Editing a nanobody against profilin

The target was profilin from Clupeocephala: MADWADYIKVTLKDKLIKDVAVVGFYNNKAVWASKPGGLMAAISPLEVDALVGRDRGILLKMGATVGGQKVLVIRDCMVGSESEPHFVDLRTKGTDGMAITVVQTQKALVVLMGKRGVHAALINNKACAMAHYLKDHGV

The starting nanobody (VHH), numbered sequentially along the chain, was: EVQLVESGGGQVETGGSLRLSCQASGSFYNDSQIAWFRQRPGKEREFVATIVHADVQETYGSSVKGRFTISRDNAKSTVYLQMNSLKPEDTAVYYCYAQIRWYASWGQGTQVTVSS

The predicted pose of the binder on its target:
């Protein structure tokens, strides 16, 4: 797939998805693609470092922000896991917590956020499928 | 393209039971995550149940937990929703939803009506 805009558009056709971004996590920790005007477009290099950093302790105990949104870790399989995919499941803080899954590819992170009331398992499954597609295409 | 066909809806009295079926296209069934949603009169579409493909782990919405059971028959490419102890509040159009890779597909829905 050579067109990030189409990748984002296809993802957003699913009515259950609120937001999406593809973010670099090595030398270029910028947002490569995102929903225009979406919350995940604001993901910062510091937030990327927290999500993929080897020291999982602070993330697991205190949570983090993603695109400025305060989140708690629900399940962490990003670092030290023997099996793919490498991901972390998060939930935004507050009464209307929304599921966020971050999945690692070779070069990027797929960040997928579900709408209110959407079960985390559906978000995880979709994010992992999206990451698999990117890996098959050298990302 | 995945086609989803729901069946098993109908009318039932309070306290009764119904079993809904969602049959997916056979060639894509093993690659899909299937869930049930419903839309009650005047309400937004809400999550009912999903079965996690890899671990056969079921997850339910709070309003149906303990009364509804999701299951699958891989030989028939079908996911079931067993609905017990039905209440008038369960009256809704029930929709099957499938994820295939990052695409989504919806069935056309089946009406469930629970009478007092």

The structures and binding effects described here may be plausible, but they were all computed and none was measured.

The first variant put leucine in place of Trp102 in the binder's CDR3, and its predicted affinity improved. Tryptophan had rested against the target's Val10, Lys126, Met130 and Tyr133. Leucine kept the packing on Met130 and Tyr133 and the backbone hydrogen bond to Lys126, while the binder's Gln33 gained a hydrogen bond to the target's Asn125. A smaller hydrophobic side chain apparently fitted this helical surface more comfortably, even though it covered less. This variant became the template, the design on which further edits were made.

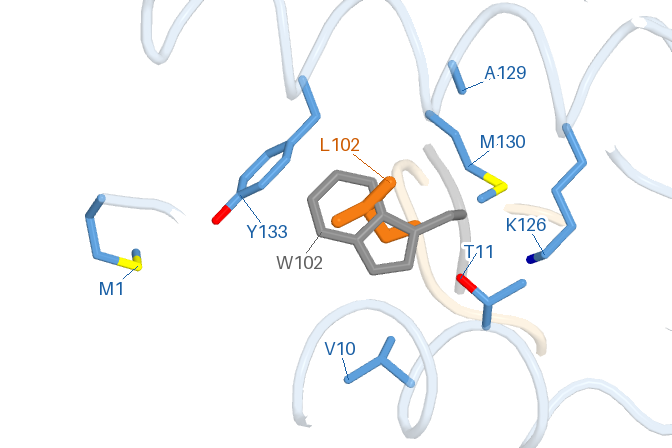
Leucine (orange) in place of Trp102 (gray), with target residues in blue, including Val10, Lys126, Met130 and Tyr133. Only one of the repeated predictions is pictured each time, with dashes for its possible hydrogen bonds; some don't hold up in repeat predictions, and the text doesn't count them.

According to the prediction, glutamate in place of Val52 in CDR2 made the binder worse at holding the target. Neither side chain made a lasting contact with profilin. Elsewhere, the binder's Thr50 settled against the target's Leu122, but its Gln99 stopped packing on the target's Lys126. The cost may therefore have been indirect, through a small shift in how the binder sat. The template kept valine.

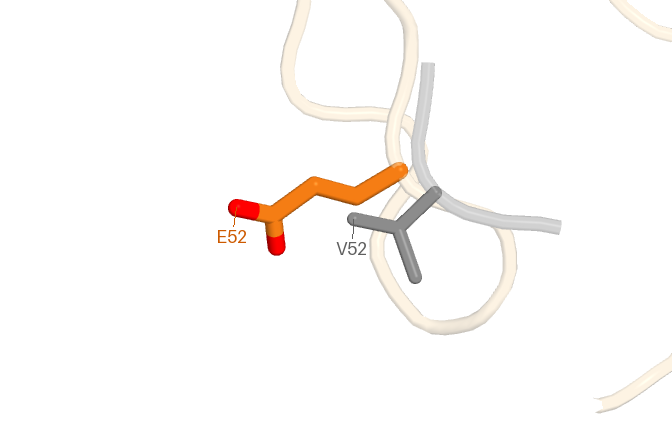
Glutamate in place of Val52, with no target residue near enough to be drawn.

With arginine in place of Tyr103 in CDR3, the binder was predicted to bind much more loosely than the template. The tyrosine ring had lain against the target's Val10, and with arginine the complex could not be modelled reliably. A flexible, charged side chain was probably a poor substitute for a flat ring beside a hydrocarbon group. The edit was dropped.

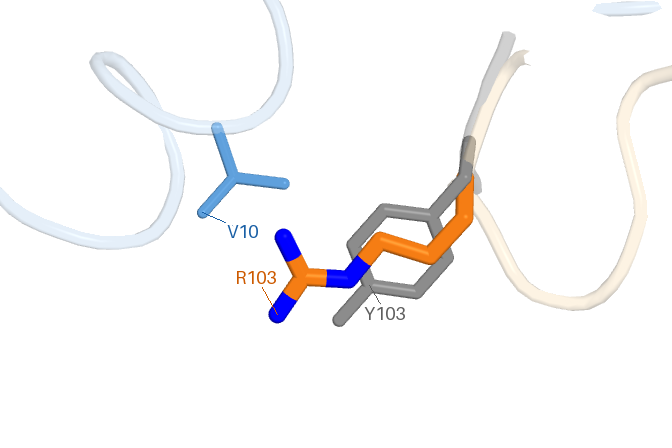
Arginine in place of Tyr103, shown with the target's Val10.

Introduced into the binder, proline in place of Leu102 severely compromised the predicted affinity. Leucine had packed on the target's Met130 and Tyr133 and hydrogen-bonded to Lys126 through its backbone, whereas the variant had no convincing docked arrangement. Proline is nonpolar, but it has little reach, lacks a backbone NH and restricts the shape of a loop. Any of these could have mattered, and leucine stayed.

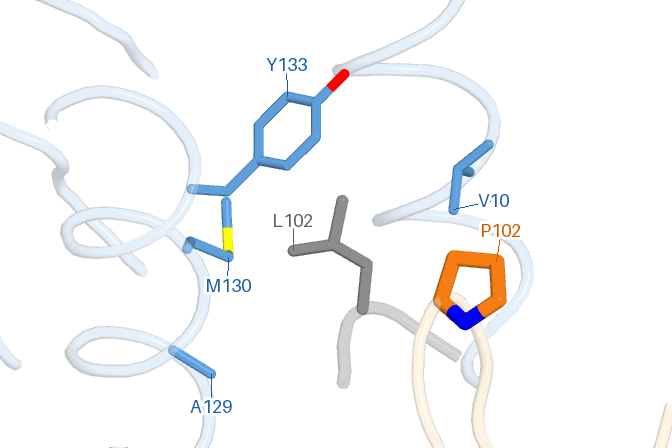
Proline in place of Leu102, overlaid on the template's pose near the target's Val10, Ala129, Met130 and Tyr133.

Lysine in place of Leu102 made the binder far worse at holding the target, according to the prediction, and left its placement uncertain. Lysine has the length to reach the target's Met130 and Tyr133, but it ends in a positive charge. Burying that charge on a largely nonpolar patch, close to the target's own Lys126, would probably have been costly. The template was unchanged.

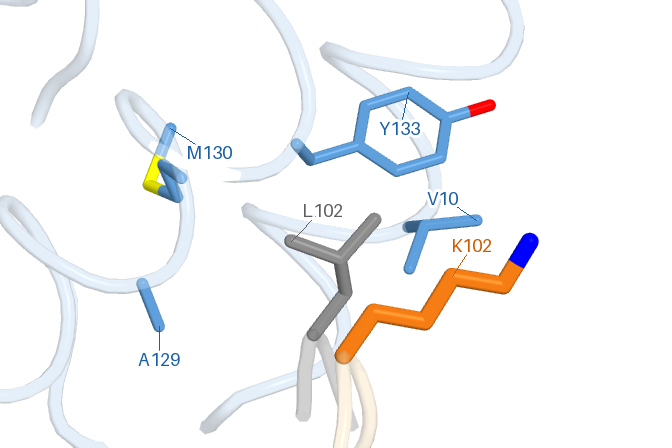
Lysine in place of Leu102, laid onto the template's pose beside the target's Val10, Ala129, Met130 and Tyr133.

As for asparagine in place of Ala104 in CDR3, the computed binding was much looser. Alanine's methyl group had sat against the target's Asp14, a loop residue. Asparagine can in principle donate a hydrogen bond to aspartate, yet no dependable complex emerged. The likeliest reading was that the amide was too large or badly angled for the space, and it was not kept.

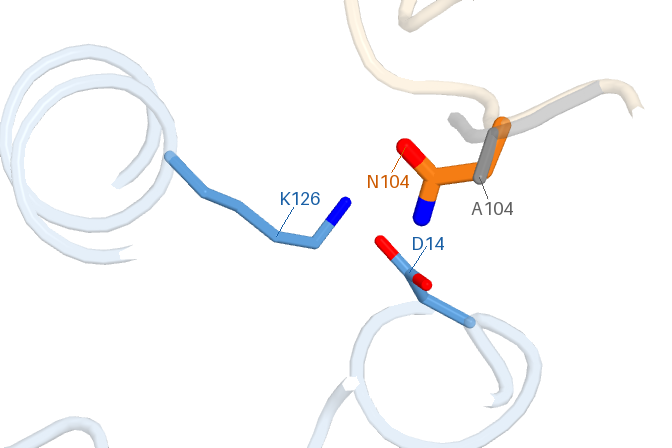
Asparagine in place of Ala104, overlaid on the template's pose with the target's Asp14 and Lys126.

Histidine in place of Leu102 gave a sharply reduced predicted affinity. Leucine's contacts with the target's Met130 and Tyr133 gave way to a model too uncertain to interpret. Tryptophan had been tolerated here, so a ring as such was unlikely to be the problem. Histidine's greater polarity was a more plausible cause. Leucine again remained.

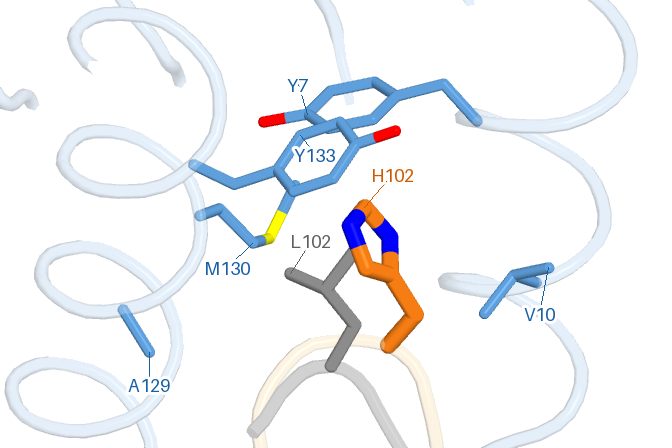
Histidine in place of Leu102, superimposed on the template's pose among the target's Tyr7, Val10, Ala129, Met130 and Tyr133.

The prediction for phenylalanine in place of Ala104 was a binder far worse at holding the target, with no credible binding geometry. The edit set a large hydrophobic ring where only a methyl group had met the carboxylate side chain of the target's Asp14. Since both a polar and a nonpolar enlargement had now fared badly, limited room seemed the common factor. The template kept alanine.

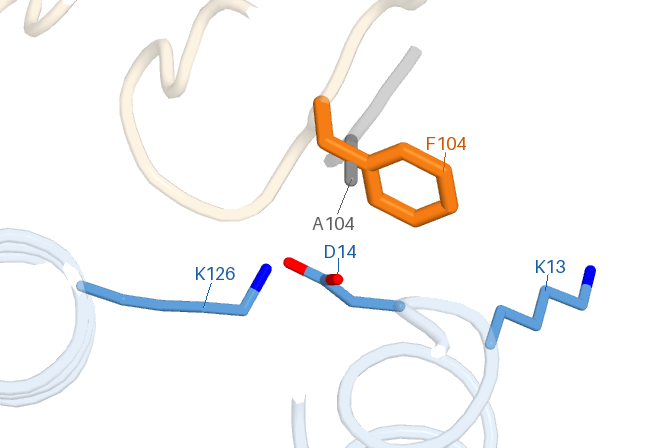
Phenylalanine in place of Ala104, with the target's Lys13, Asp14 and Lys126.

The next variant combined valine in place of Thr50, valine in place of Tyr97, histidine in place of Leu102 and glutamate in place of Ala104. It was predicted to bind much more loosely and could not be placed on profilin with any assurance. In the template, Thr50 in CDR2 only grazed the target's Leu122, but Tyr97 in CDR3 hydrogen-bonded to the target's Asp14 and packed on Asp14 and Leu16. Valine could not supply that bond, and glutamate at 104 would have brought a like charge next to Asp14. However, histidine at 102 had already been very damaging alone, so the cost of the other edits could not be judged. None was carried forward.

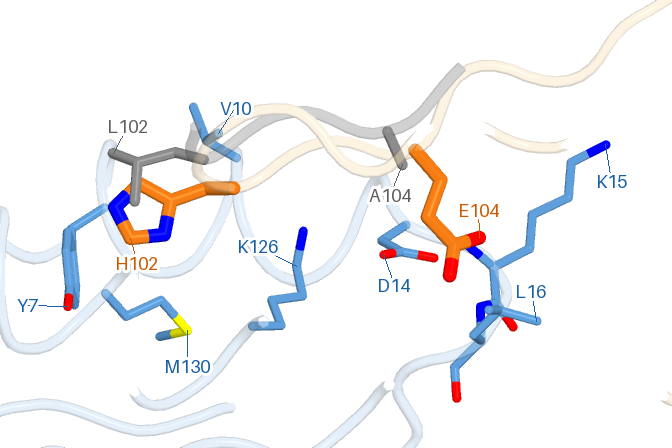
Histidine in place of Leu102 and glutamate in place of Ala104, overlaid on the template's pose near target residues including Val10, Asp14, Lys126 and Met130.

Introducing threonine in place of Leu102 also cut the predicted affinity steeply, and no trustworthy complex was obtained. Threonine is shorter than leucine, branches close to the backbone and carries a hydroxyl. It presumably offered too little hydrophobic surface to the target's Met130 and Tyr133, and the edit was discarded.

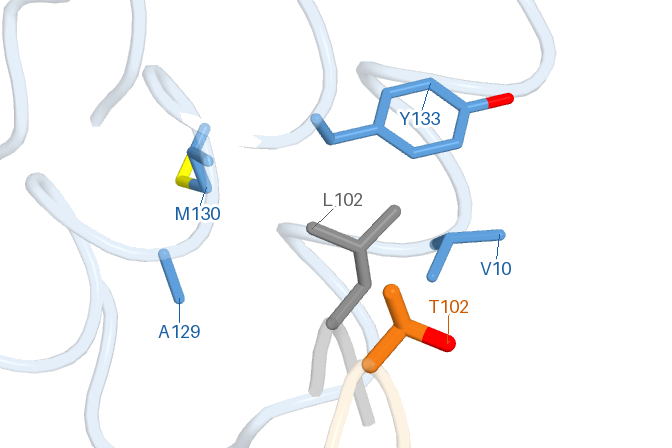
Threonine in place of Leu102, laid onto the template's pose with the target's Val10, Ala129, Met130 and Tyr133.

According to the prediction, leucine in place of Arg101 in CDR3 left the binder far worse at holding the target. Arginine had only brushed the target's Ala129, yet the variant had no well-defined position on profilin. So light a contact did not explain so large a loss, although an effect on the loop's shape was possible. The template kept arginine.

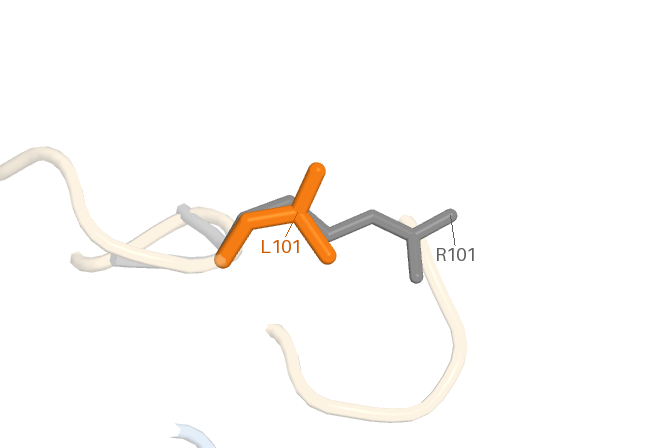
Leucine in place of Arg101, with no target residue close enough to appear.

Another variant carried leucine in place of Asp31 and leucine in place of Gln33, both in CDR1, along with phenylalanine in place of Gln99 and phenylalanine in place of Tyr103 in CDR3. Its computed binding was much looser than the template's. Position 31 lost a faint contact with the target's Asn125. Leu33 packed on the target's Leu122, Asn125 and Lys126 but lacked glutamine's hydrogen bond to Asn125, while Phe103 stayed on Val10.

Gln99 had hydrogen-bonded to the target's Asn125 and to the backbone of Leu122, whereas Phe99 only packed, against Lys126, Ala129 and Met130. The binder's Val52 and Thr59 picked up contacts with the target's Asn125 and Ala121 respectively, and its Leu102 came off Met130. The new packing apparently did not repay the lost hydrogen bonds, though no single edit could be blamed. The set was not kept.

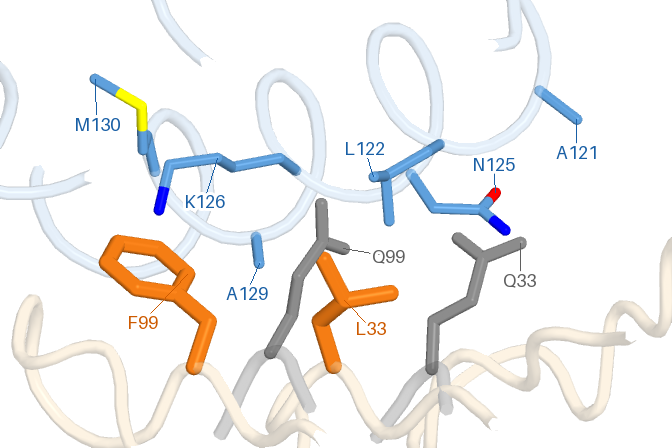
Phenylalanine in place of Gln99 and leucine in place of Gln33, near target residues including Leu122, Asn125, Lys126 and Met130.

Glutamate in place of Tyr97 heavily compromised the predicted affinity, leaving no reliable model of the complex. Tyrosine had offered a hydrogen bond to the target's Asp14 and a ring to pack on Asp14 and Leu16. Glutamate removed both and put a negative charge near the aspartate, which probably accounted for the loss. Tyrosine stayed.

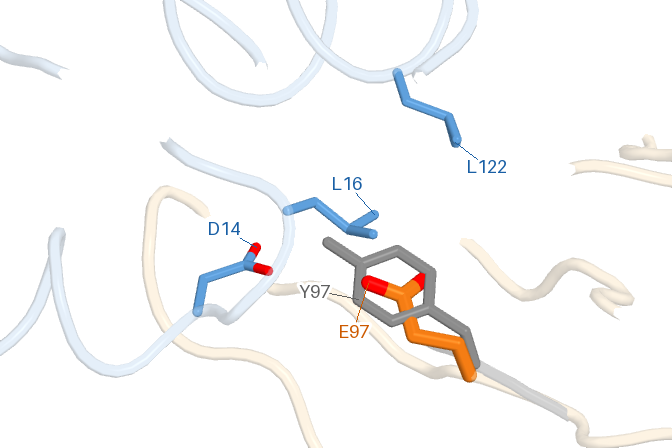
Glutamate in place of Tyr97, overlaid on the template's pose with the target's Asp14, Leu16 and Leu122.

Serine in place of Ala104 made the binder better at holding the target, according to the prediction. It kept alanine's packing on the target's Asp14 and added a hydrogen bond to it. Serine is only a hydroxyl larger than alanine, so it could plausibly serve the carboxylate in a space too tight for asparagine or phenylalanine. This variant became the template.

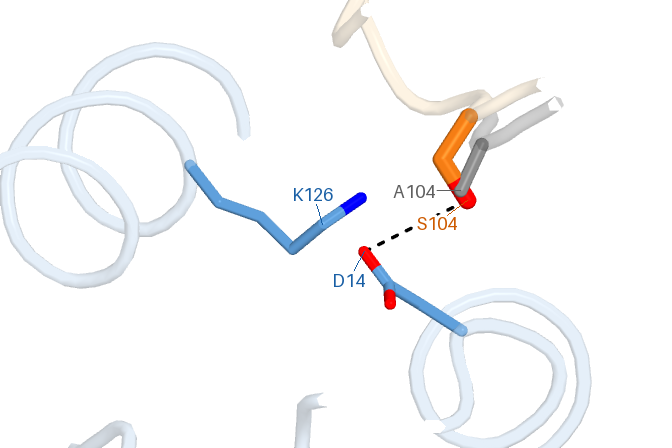
Serine in place of Ala104, with the target's Asp14 and Lys126.

On that template, asparagine in place of Leu102 was predicted to bind much more loosely, and its docking was unresolved. Asparagine is close to leucine in size and shape but is polar. This strengthened the inference that the target's Met130 and Tyr133, on which leucine packed, needed a hydrophobic partner. The edit was dropped.

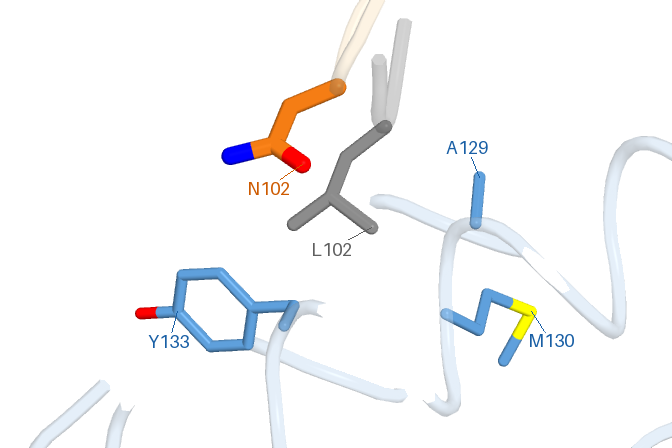
Asparagine in place of Leu102, superimposed on the template's pose beside the target's Ala129, Met130 and Tyr133.

Introduced again, now alongside Ser104, glutamate in place of Val52 greatly reduced the predicted affinity. Valine had lightly touched the target's Asn125, and glutamate held no persistent contact. The binder also lost Asp31's backbone hydrogen bond to Asn125, Gln99's packing on Lys126 and Ser104's hydrogen bond to Asp14. As before, the damage seemed to be largely indirect, and valine was retained.

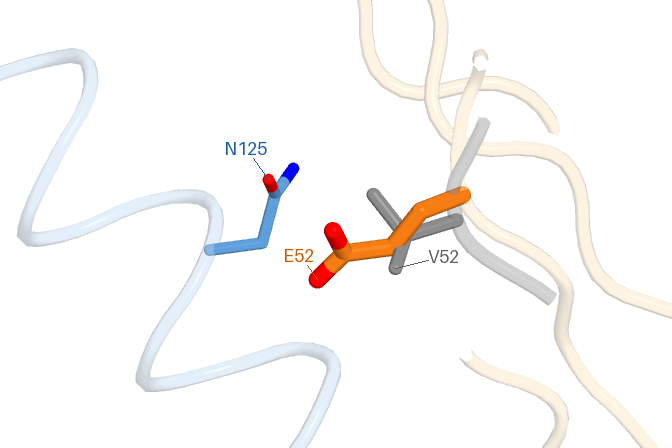
Glutamate in place of Val52, shown with the target's Asn125.

According to the prediction, leucine in place of Gln33, asparagine in place of Ile100, alanine in place of Arg101 and phenylalanine in place of Tyr103 together made the binder better at holding the target. Leu33 preserved the packing on the target's Leu122 and Asn125, and Phe103 preserved that on Val10. In CDR3, Ile100 had made no stable contact, whereas Asn100 formed a backbone hydrogen bond to the target's Lys126. Arg101 had merely skimmed the target's Ala129, but Ala101 packed on Ala129 and Tyr133 and made a backbone hydrogen bond to Tyr7.

The binder's Gln99 also gained a hydrogen bond to the backbone of the target's Lys126, while Asp31 lost its backbone bond to Asn125 and Leu102 left Met130. The new backbone bonds suggested that CDR3 had settled closer to the target, perhaps helped by a residue at 101 smaller than arginine or leucine. No edit could be credited alone, and Leu33 and Phe103 had also been present in a much poorer variant. All four were carried forward.

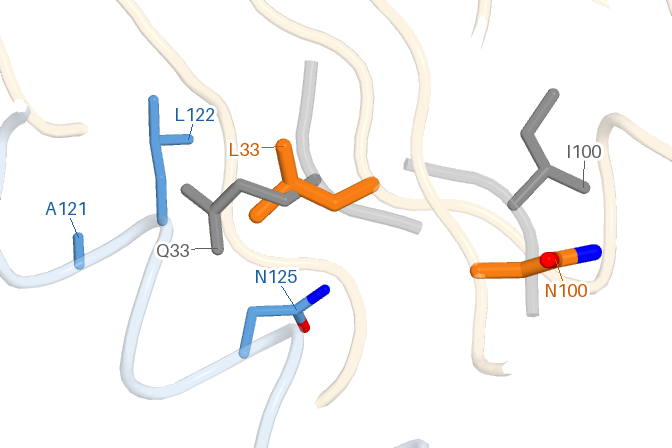
Leucine in place of Gln33 and asparagine in place of Ile100, with the target's Ala121, Leu122 and Asn125.

That variant was the best overall. It had a confidently modelled interface and was predicted to bind far better than the starting design.

Its sequence was: EVQLVESGGGQVETGGSLRLSCQASGSFYNDSLIAWFRQRPGKEREFVATIVHADVQETYGSSVKGRFTISRDNAKSTVYLQMNSLKPEDTAVYYCYAQNALFSSWGQGTQVTVSS

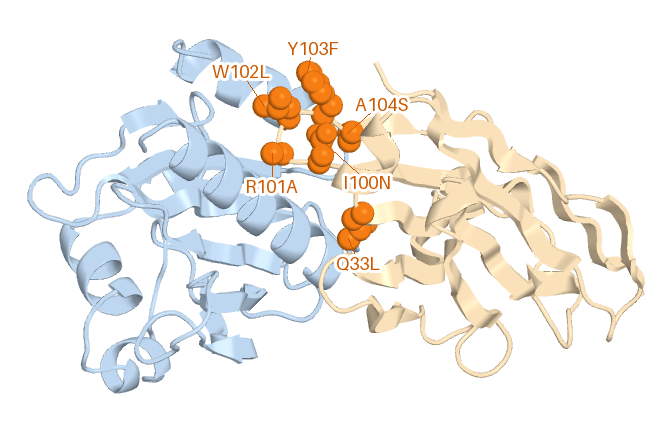
The final complex, with profilin in pale blue, the binder in pale orange and the side chains that differ from the start as orange spheres.

The predictions favored a binder whose CDR3 matched hydrophobic side chains to profilin's helices and hydrogen-bonding ones to the polar groups nearby. Binder position 102 did best with leucine, which ended up against the target's Tyr7 and Tyr133, and position 103 suited an aromatic ring on Val10. The target's Asp14 was best served by Tyr97 together with a small donor, serine, at 104. Glutamine at 99 bonded to the target's Asn125 and the helix backbone, and the best design paired it with Asn100 and a small Ala101. Around this core, the binder's Leu33, Phe37, Phe47 and Thr50 covered the target's Leu122, Phe47 and Thr59 met His119, and Phe37, Tyr97 and Trp106 lay on Leu16, although the framework residues were never varied.

The predictions disfavored proline and polar or charged side chains at 102, arginine at 103, anything much larger than serine at 104, leucine at 101, and glutamate at 52 or 97. Less certainly, they also argued against trading the hydrogen bonds of Gln99 for extra hydrophobic packing.